The starting design is a 124-residue nanobody directed at a C-type cytochrome from a Chloroflexota bacterium, possibly a single domain of that protein. All structures and binding outcomes here come from computational prediction, and none has been measured experimentally.

Target: MLSATAKWGFALILVLLLTGCADWSEFSRRVENPYPGDVAVVARGNTLYVAQGCAVCHGEKGAGNGPEAARLPVPPPDFTNRERMITRSDPDLFWAIVRGRERGQMPAYAEKLSENEIWDLVNYLRSLYQ

Starting design: QVQLQESGGGLVQAGGSLRLSCAASEHTGKFLMSGWFRQAPGKEREFVAAILANGSGAYYADSVKGRFTISRDNAKRTQYLQMSSLKPEDTAVYYCAAEYRVTTGGRTSYKDYWGQGTQVTVSS

This is the structural model for those sequences.
């Protein structure tokens, strides 16, 4: 798509993509888990995990083995795998829930869940490999 | 496909206030978040503030925390940046930004949209 409008759009997008990647990357790093490891937060996250139907793909214990997992184009992550999970930052998990995953058919939760509810889920996910 | 229009910039004395607005055109993608960035002369664009689509979770750069407030009216597809206790170092072009999850040609991707920018000048 590199017509004259696409050139200006792509030049703006390339300039904005250079600034856009840098811009949102600073913001992404600024979100902080307000209650890491808090027991009540983990319990609320468990309730949300069930209520939002996360187990349908991720499995009841988060092992990536839910009943619909085999139909997905990309396997759901195994939240019980400590070595993988410790390489993912809390903001990475947070933004995955906010944005969803385009190829994994995970929905975006930006409109469905409050910020605090998304953090409840992040803390619950962290509990699954402890 | 989404057009963002800023307004409310201008010249203000140090200690003063301004309110920036950013209206988004109608769209079919799923709105995820919106925010404000700024670029001072000779500097890289920097993050100022962001807010999630459901209106929760306001985030601020350390340099503006306590002085700026972001808010959103989803019915009007408009976000606001209330700037108070302005300092000369707040002088910059302020850009409205938004992120959507869109489907084009059967593929879903994240798309970032930007306004043209509005100048804020804080005189000493």

Residues are numbered sequentially along each chain, not by an antibody scheme. The nanobody uses all three CDRs and part of its framework. Binder M33, F37, F47, A50, L52, A97 and D112 gather around the target's aromatic W24, F27 and W95. CDR2 hydrogen-bonds to target E115, while CDR3 runs along target R99 to E102. Salt bridges join binder K30, D62 and E99 to target E111, R30 and R99, respectively.

The first variant, M33Q/R101Y, leaves predicted binding about the same. In CDR1, glutamine keeps the methionine's contacts with target W24 and W95 and adds F27. In CDR3, tyrosine trades the arginine's hydrogen bonds to the backbone of target R99 and M106 for contact with target A108. Gains and losses may offset each other, and neither replacement is kept.

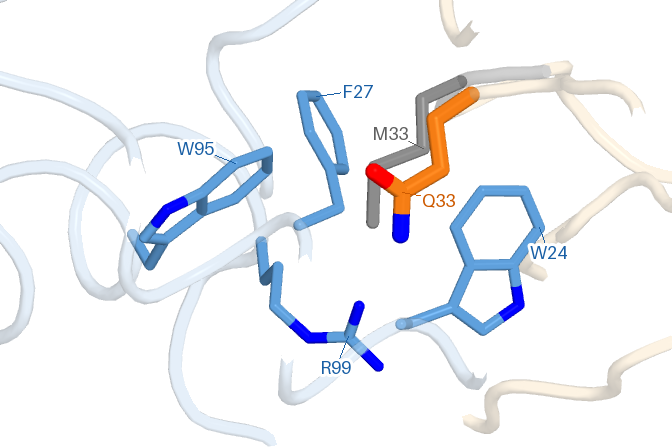
M33Q near target W24, F27, W95 and R99, with the old side chain gray, the new one orange and target residues blue. In every panel, a dashed line is a polar contact in that particular model; the text goes by what most predictions agree on, which may be fewer bonds.

D112Y, in CDR3, is predicted to impair binding. The aspartate lies against target W24, whereas the tyrosine variant cannot be placed reliably on the target. A bulky ring may be hard to accommodate there, although no dependable contacts are available to confirm this.

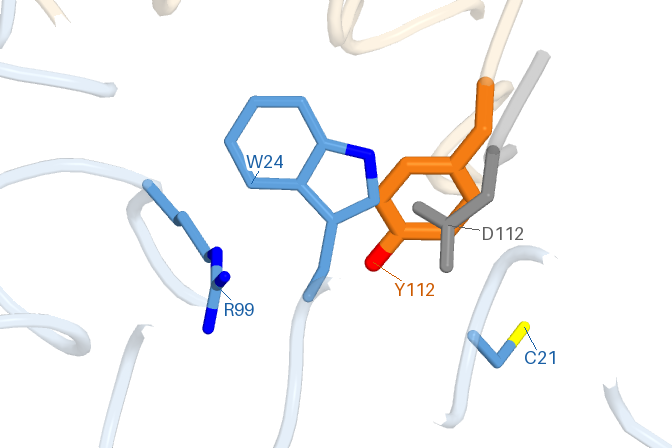
D112Y with target C21, W24 and R99.

With T108K, predicted binding is essentially unchanged. This CDR3 position still rests against target E102 and adds a hydrogen bond to it through the binder backbone. The lysine forms no salt bridge, which may be why the complementary charge brings no benefit.

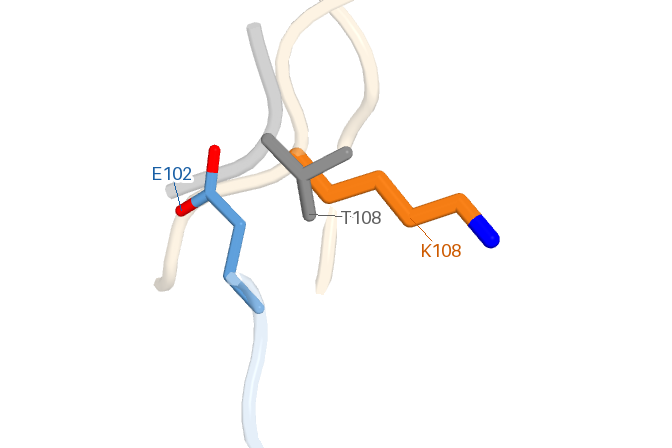
T108K beside target E102.

The CDR2 pair L52F/G57R also makes little difference to predicted binding. Phenylalanine extends the leucine's contacts with target W95 and E115 to F27 and F94. Arginine hydrogen-bonds to target N116, but the glycine's backbone bond to E115 disappears, as does the salt bridge from binder K30 to target E111. The starting design remains the reference.

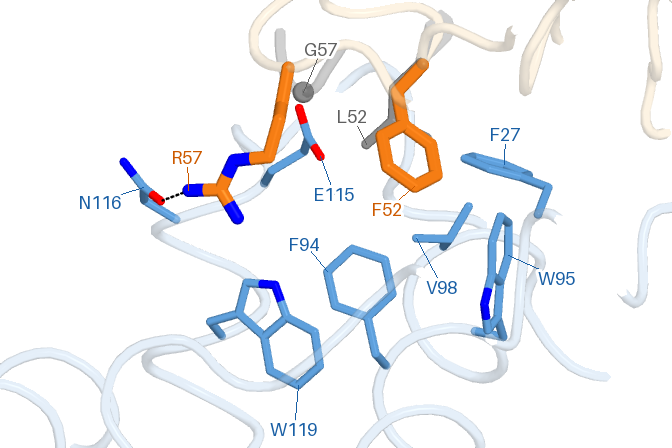
L52F/G57R with target F27, F94, W95, V98, E115, N116 and W119.

R101E/D112N, both in CDR3, gives a poorer predicted binder. Its placement is uncertain, so nothing can be said about what succeeds the arginine's bonds to the target backbone or the aspartate's contact with target W24. Glutamate cannot donate those hydrogen bonds, but its effect is inseparable from that of the asparagine.

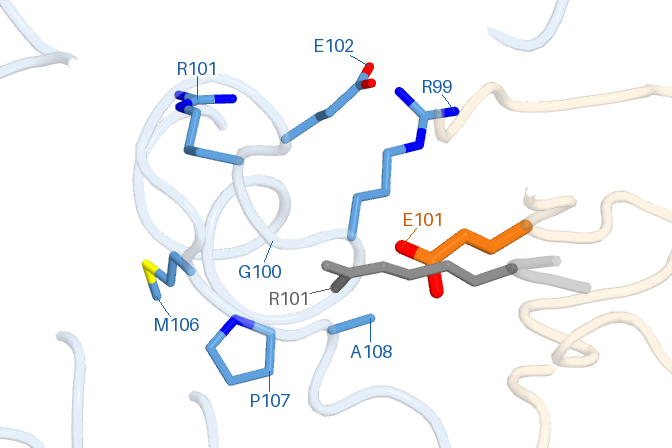
R101E beside the target stretch R99 to E102 and target M106, P107 and A108.

L52E/D112E is predicted to bind much more weakly. The original residues touch target W95 and E115 (L52) and W24 (D112), and the variant has no dependable binding arrangement. An acid at binder position 52 would plausibly be disfavored between an aromatic ring and another acid, though the longer side chain at 112 may also contribute.

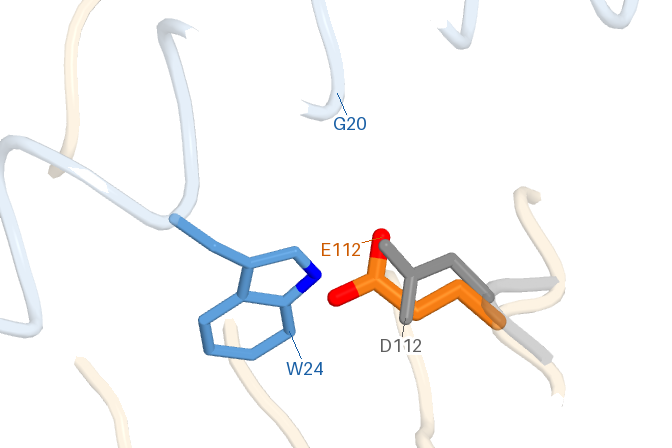
D112E near target G20 and W24, with the variant laid onto the earlier design's pose.

S109A has no appreciable effect on predicted binding. Serine and alanine at this CDR3 position both only graze target E102, so the hydroxyl appears to contribute little.

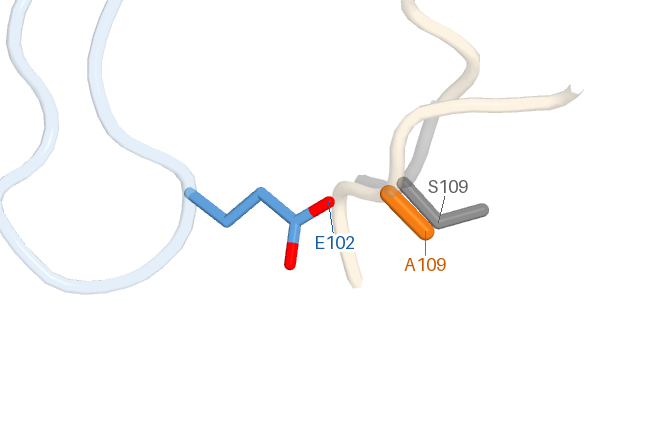
S109A beside target E102.

Y110P is predicted to improve binding greatly. Proline keeps the tyrosine's contact with target R99 but gives up its hydrogen bond to the backbone of target G100, a residue that binder R101 now lies against. These small shifts hardly explain the size of the gain. One possibility is that proline, by restricting the backbone, holds CDR3 in a shape that suits the target. This variant becomes the best design so far and the base for further replacements.

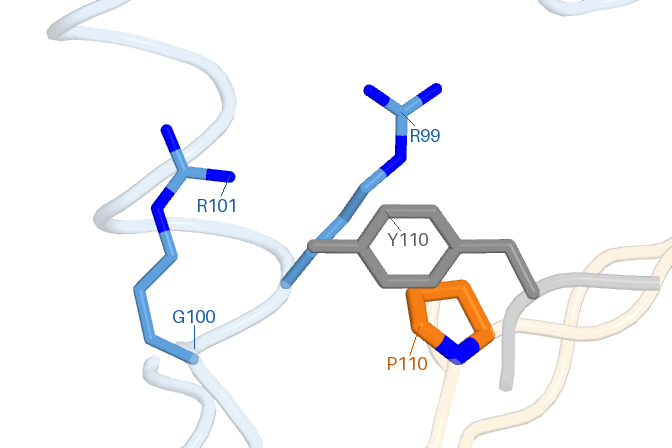
Y110P with target R99, G100 and R101.

F31Y/A53V is predicted to bind more weakly than the P110 design. In CDR1, the phenylalanine's marginal contact with target A110 and E111 lapses with tyrosine, while in CDR2 valine meets those two residues just as alanine does. Binder K30 loses target A108, and framework R45 loses target C21 and A22. The added bulk may nudge the nanobody out of position, but neither replacement is isolated.

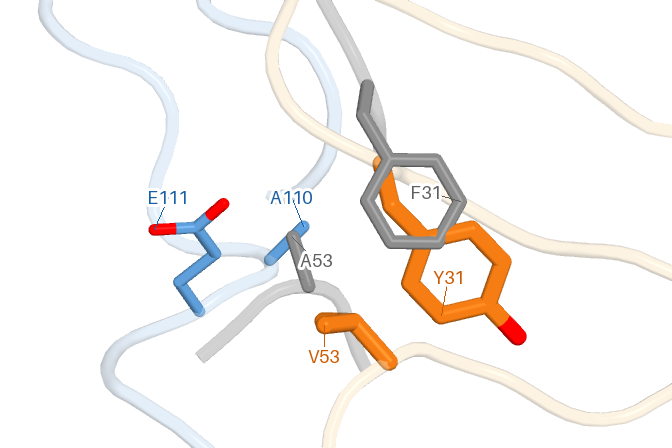
A53V and F31Y with target A110 and E111.

S56R/R101M yields a far poorer predicted binder. Arginine in CDR2 still touches target S114 but lacks the serine's hydrogen bond to the E115 backbone. Methionine only brushes target R99 and A108, forfeiting the bonds that binder R101 makes to the backbone of target R99 and M106. The salt bridge from binder K30 also goes, and these combined polar losses probably outweigh a new hydrogen bond from binder D112 to target W24.

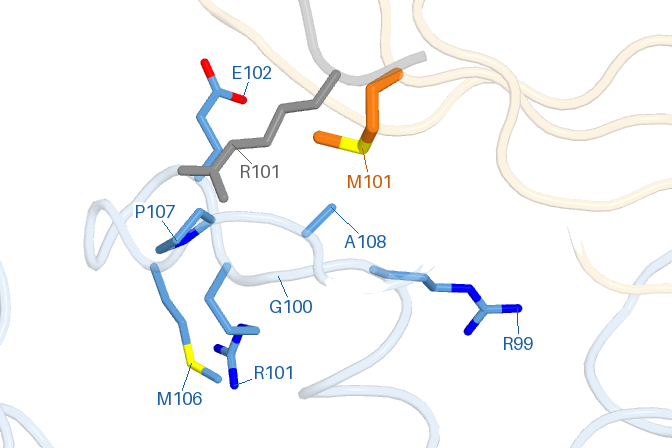
R101M beside the target stretch R99 to E102 and target M106, P107 and A108.

S56T/D112Y is predicted to impair binding severely. Threonine preserves the serine's contacts with target S114 and E115, and tyrosine still meets target W24. However, binder P110 and R101 lose their packing against target R99 and G100, and binder R45 loses its hydrogen bond to the target A22 backbone. Since D112Y is also unfavorable alone, the tyrosine is the likelier cause, perhaps by displacing CDR3.

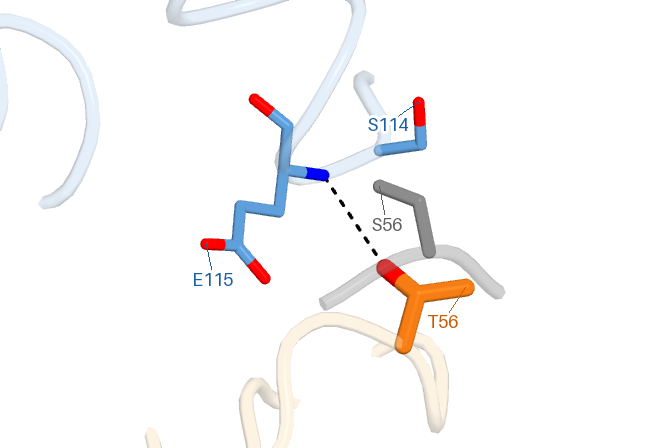
S56T with target S114 and E115.

G29Y, in CDR1, gives a poorer predicted binder. Neither residue touches the target consistently, yet binder N54 loses its backbone hydrogen bond to target A110, and binder R101 loses contact with target G100. The effect seems indirect, possibly because the loop needs a backbone shape that glycine adopts easily.

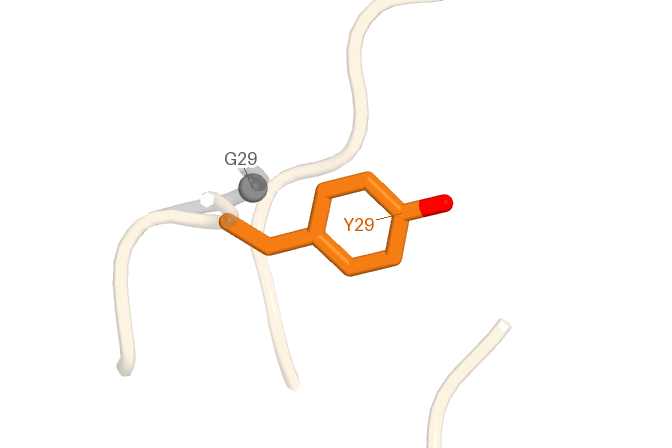
G29Y, with no target residue close enough to be drawn.

L52W/S109M is predicted to bind far more weakly. Tryptophan adds target F27, V31 and F94 to the leucine's contacts, while methionine in CDR3 just reaches target E102, where serine has no stable contact in this background. Binder K30 loses target A108 and its salt bridge to E111. The large indole may prevent the rest of the nanobody from seating well, though the methionine cannot be excluded. More contact at one position does not ensure better predicted binding.

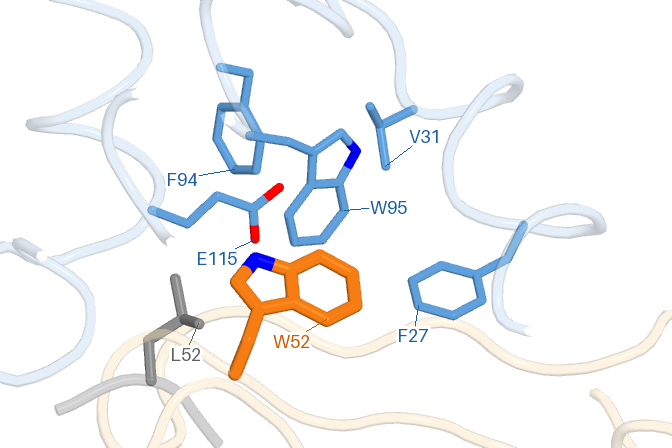
L52W with target F27, V31, F94, W95 and E115.

N54S/R101L is predicted to improve binding, and the nanobody shifts on the target. In CDR2, the asparagine's hydrogen bonds to the backbone of target A110 and L113 give way to bonds from both the serine's side chain and its backbone to target E115. Leucine exchanges the arginine's backbone bonds for nonpolar contact with target A108. Binder L32 moves from target R99 to V98, and binder K30 lies against target A110 and E111 without its salt bridge.

The shorter side chains may allow this new fit together. Neither can be credited alone, especially as the variants with tyrosine or methionine at 101 show no gain. Both replacements join P110 in the best design so far.

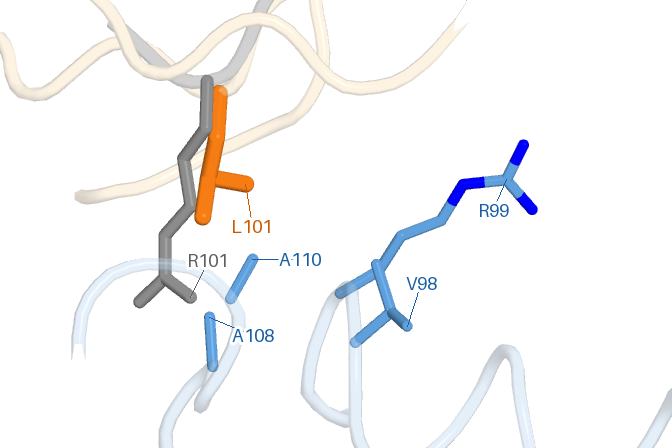
R101L with target V98, R99, A108 and A110, with the old binder laid onto the new pose.

On this new background, G29Y is again predicted to impair binding. The position stays clear of the target and no other contacts change, so the interface offers no explanation. The same result in both poses points to a preference within CDR1 itself.

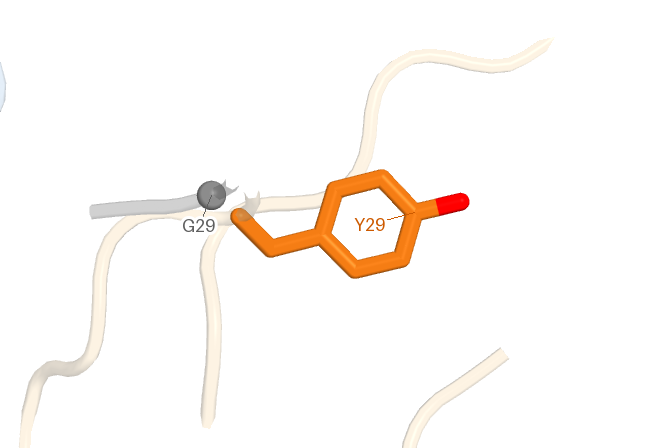
G29Y in the updated design, with no target residue near enough to show.

F31L gives a better predicted binder. Neither side chain at this CDR1 position makes lasting contact with the target, and the only addition is binder L101 touching target E111. A smaller residue may let the neighboring loops settle more favorably, although the contacts say little about the cause. L31 is carried forward in the best design so far.

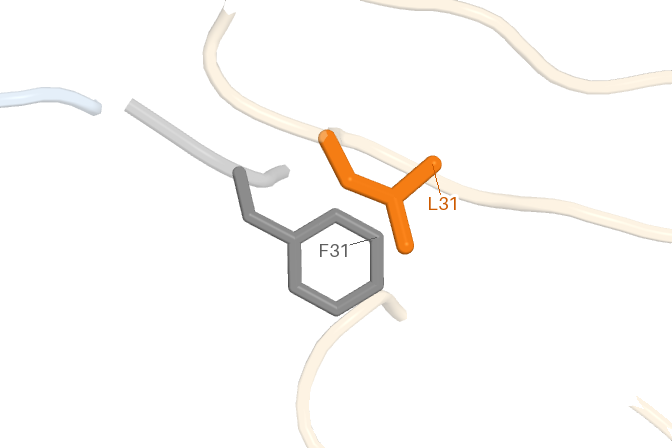
F31L, with no target residue within drawing range.

K30L is predicted to bind more weakly. Leucine keeps the CDR1 lysine's contacts with target A110 and E111, and binder Y59 gains a hydrogen bond to target R30, so lost contacts are not the explanation. A positive charge near target E111 may help even without a salt bridge.

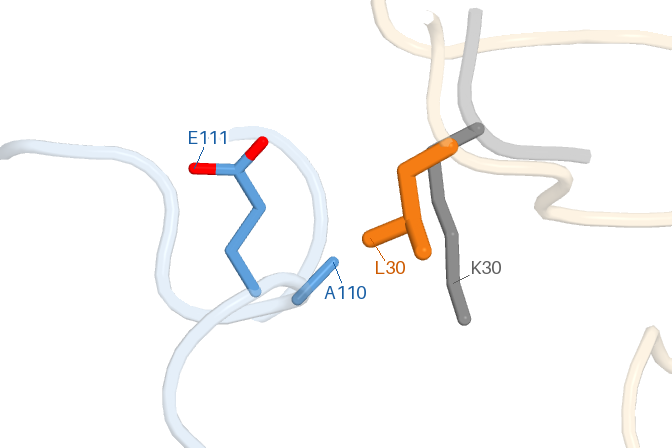
K30L with target A110 and E111.

T104R leaves predicted binding roughly level. Neither residue at this CDR3 position engages the target steadily, and the contact between binder L101 and target E111 lapses without evident cost. The replacement is not retained.

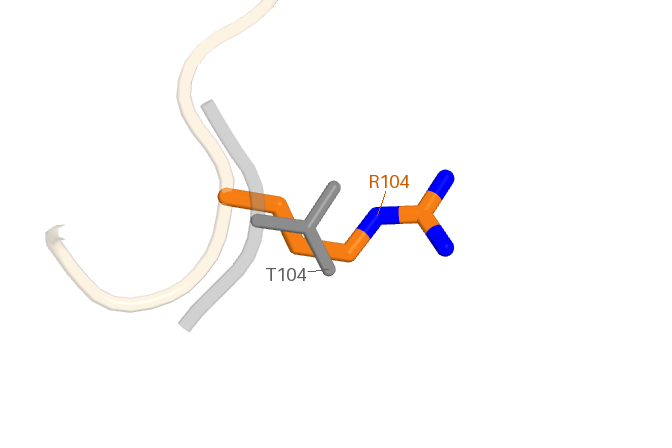
T104R, with no target residue nearby to draw.

The best design overall carries F31L/N54S/R101L/Y110P. It is predicted to bind much more tightly than the starting design, and its interface is modelled with confidence.

Final design: QVQLQESGGGLVQAGGSLRLSCAASEHTGKLLMSGWFRQAPGKEREFVAAILASGSGAYYADSVKGRFTISRDNAKRTQYLQMSSLKPEDTAVYYCAAEYLVTTGGRTSPKDYWGQGTQVTVSS

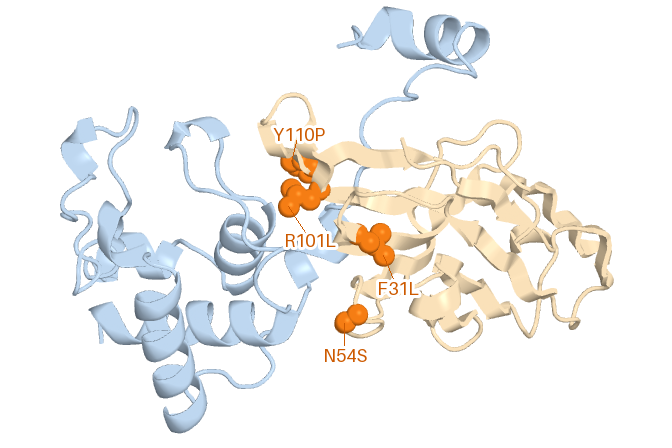
The final complex, with the target pale blue, the binder pale orange and side chains that differ from the start as orange spheres.

Against this target, the predictions favor a largely hydrophobic surface over target W24, F27 and W95, supplied by binder M33, F37, F47, A50, L52 and A97. Polar anchors surround it. Binder S54 and the A53 backbone hydrogen-bond to target E115, binder E99 and R107 form salt bridges with target R99 and E102, and binder D112 and W114 hydrogen-bond to the target loop from G20 to W24. Many of these positions are never varied, so their roles rest on modelled contacts alone.

The clearest predicted preferences are proline at binder position 110 against target R99, leucine at 31, and serine at 54 paired with leucine at 101 near target A108. The predictions also favor keeping glycine at 29, lysine at 30 near target E111, and the small aspartate at 112. They argue against tyrosine at 29 or 112 and, less certainly because those replacements come in pairs, against glutamate or tryptophan at 52 and arginine at 56. Adding positive charge at binder position 104 or 108 brings no predicted gain.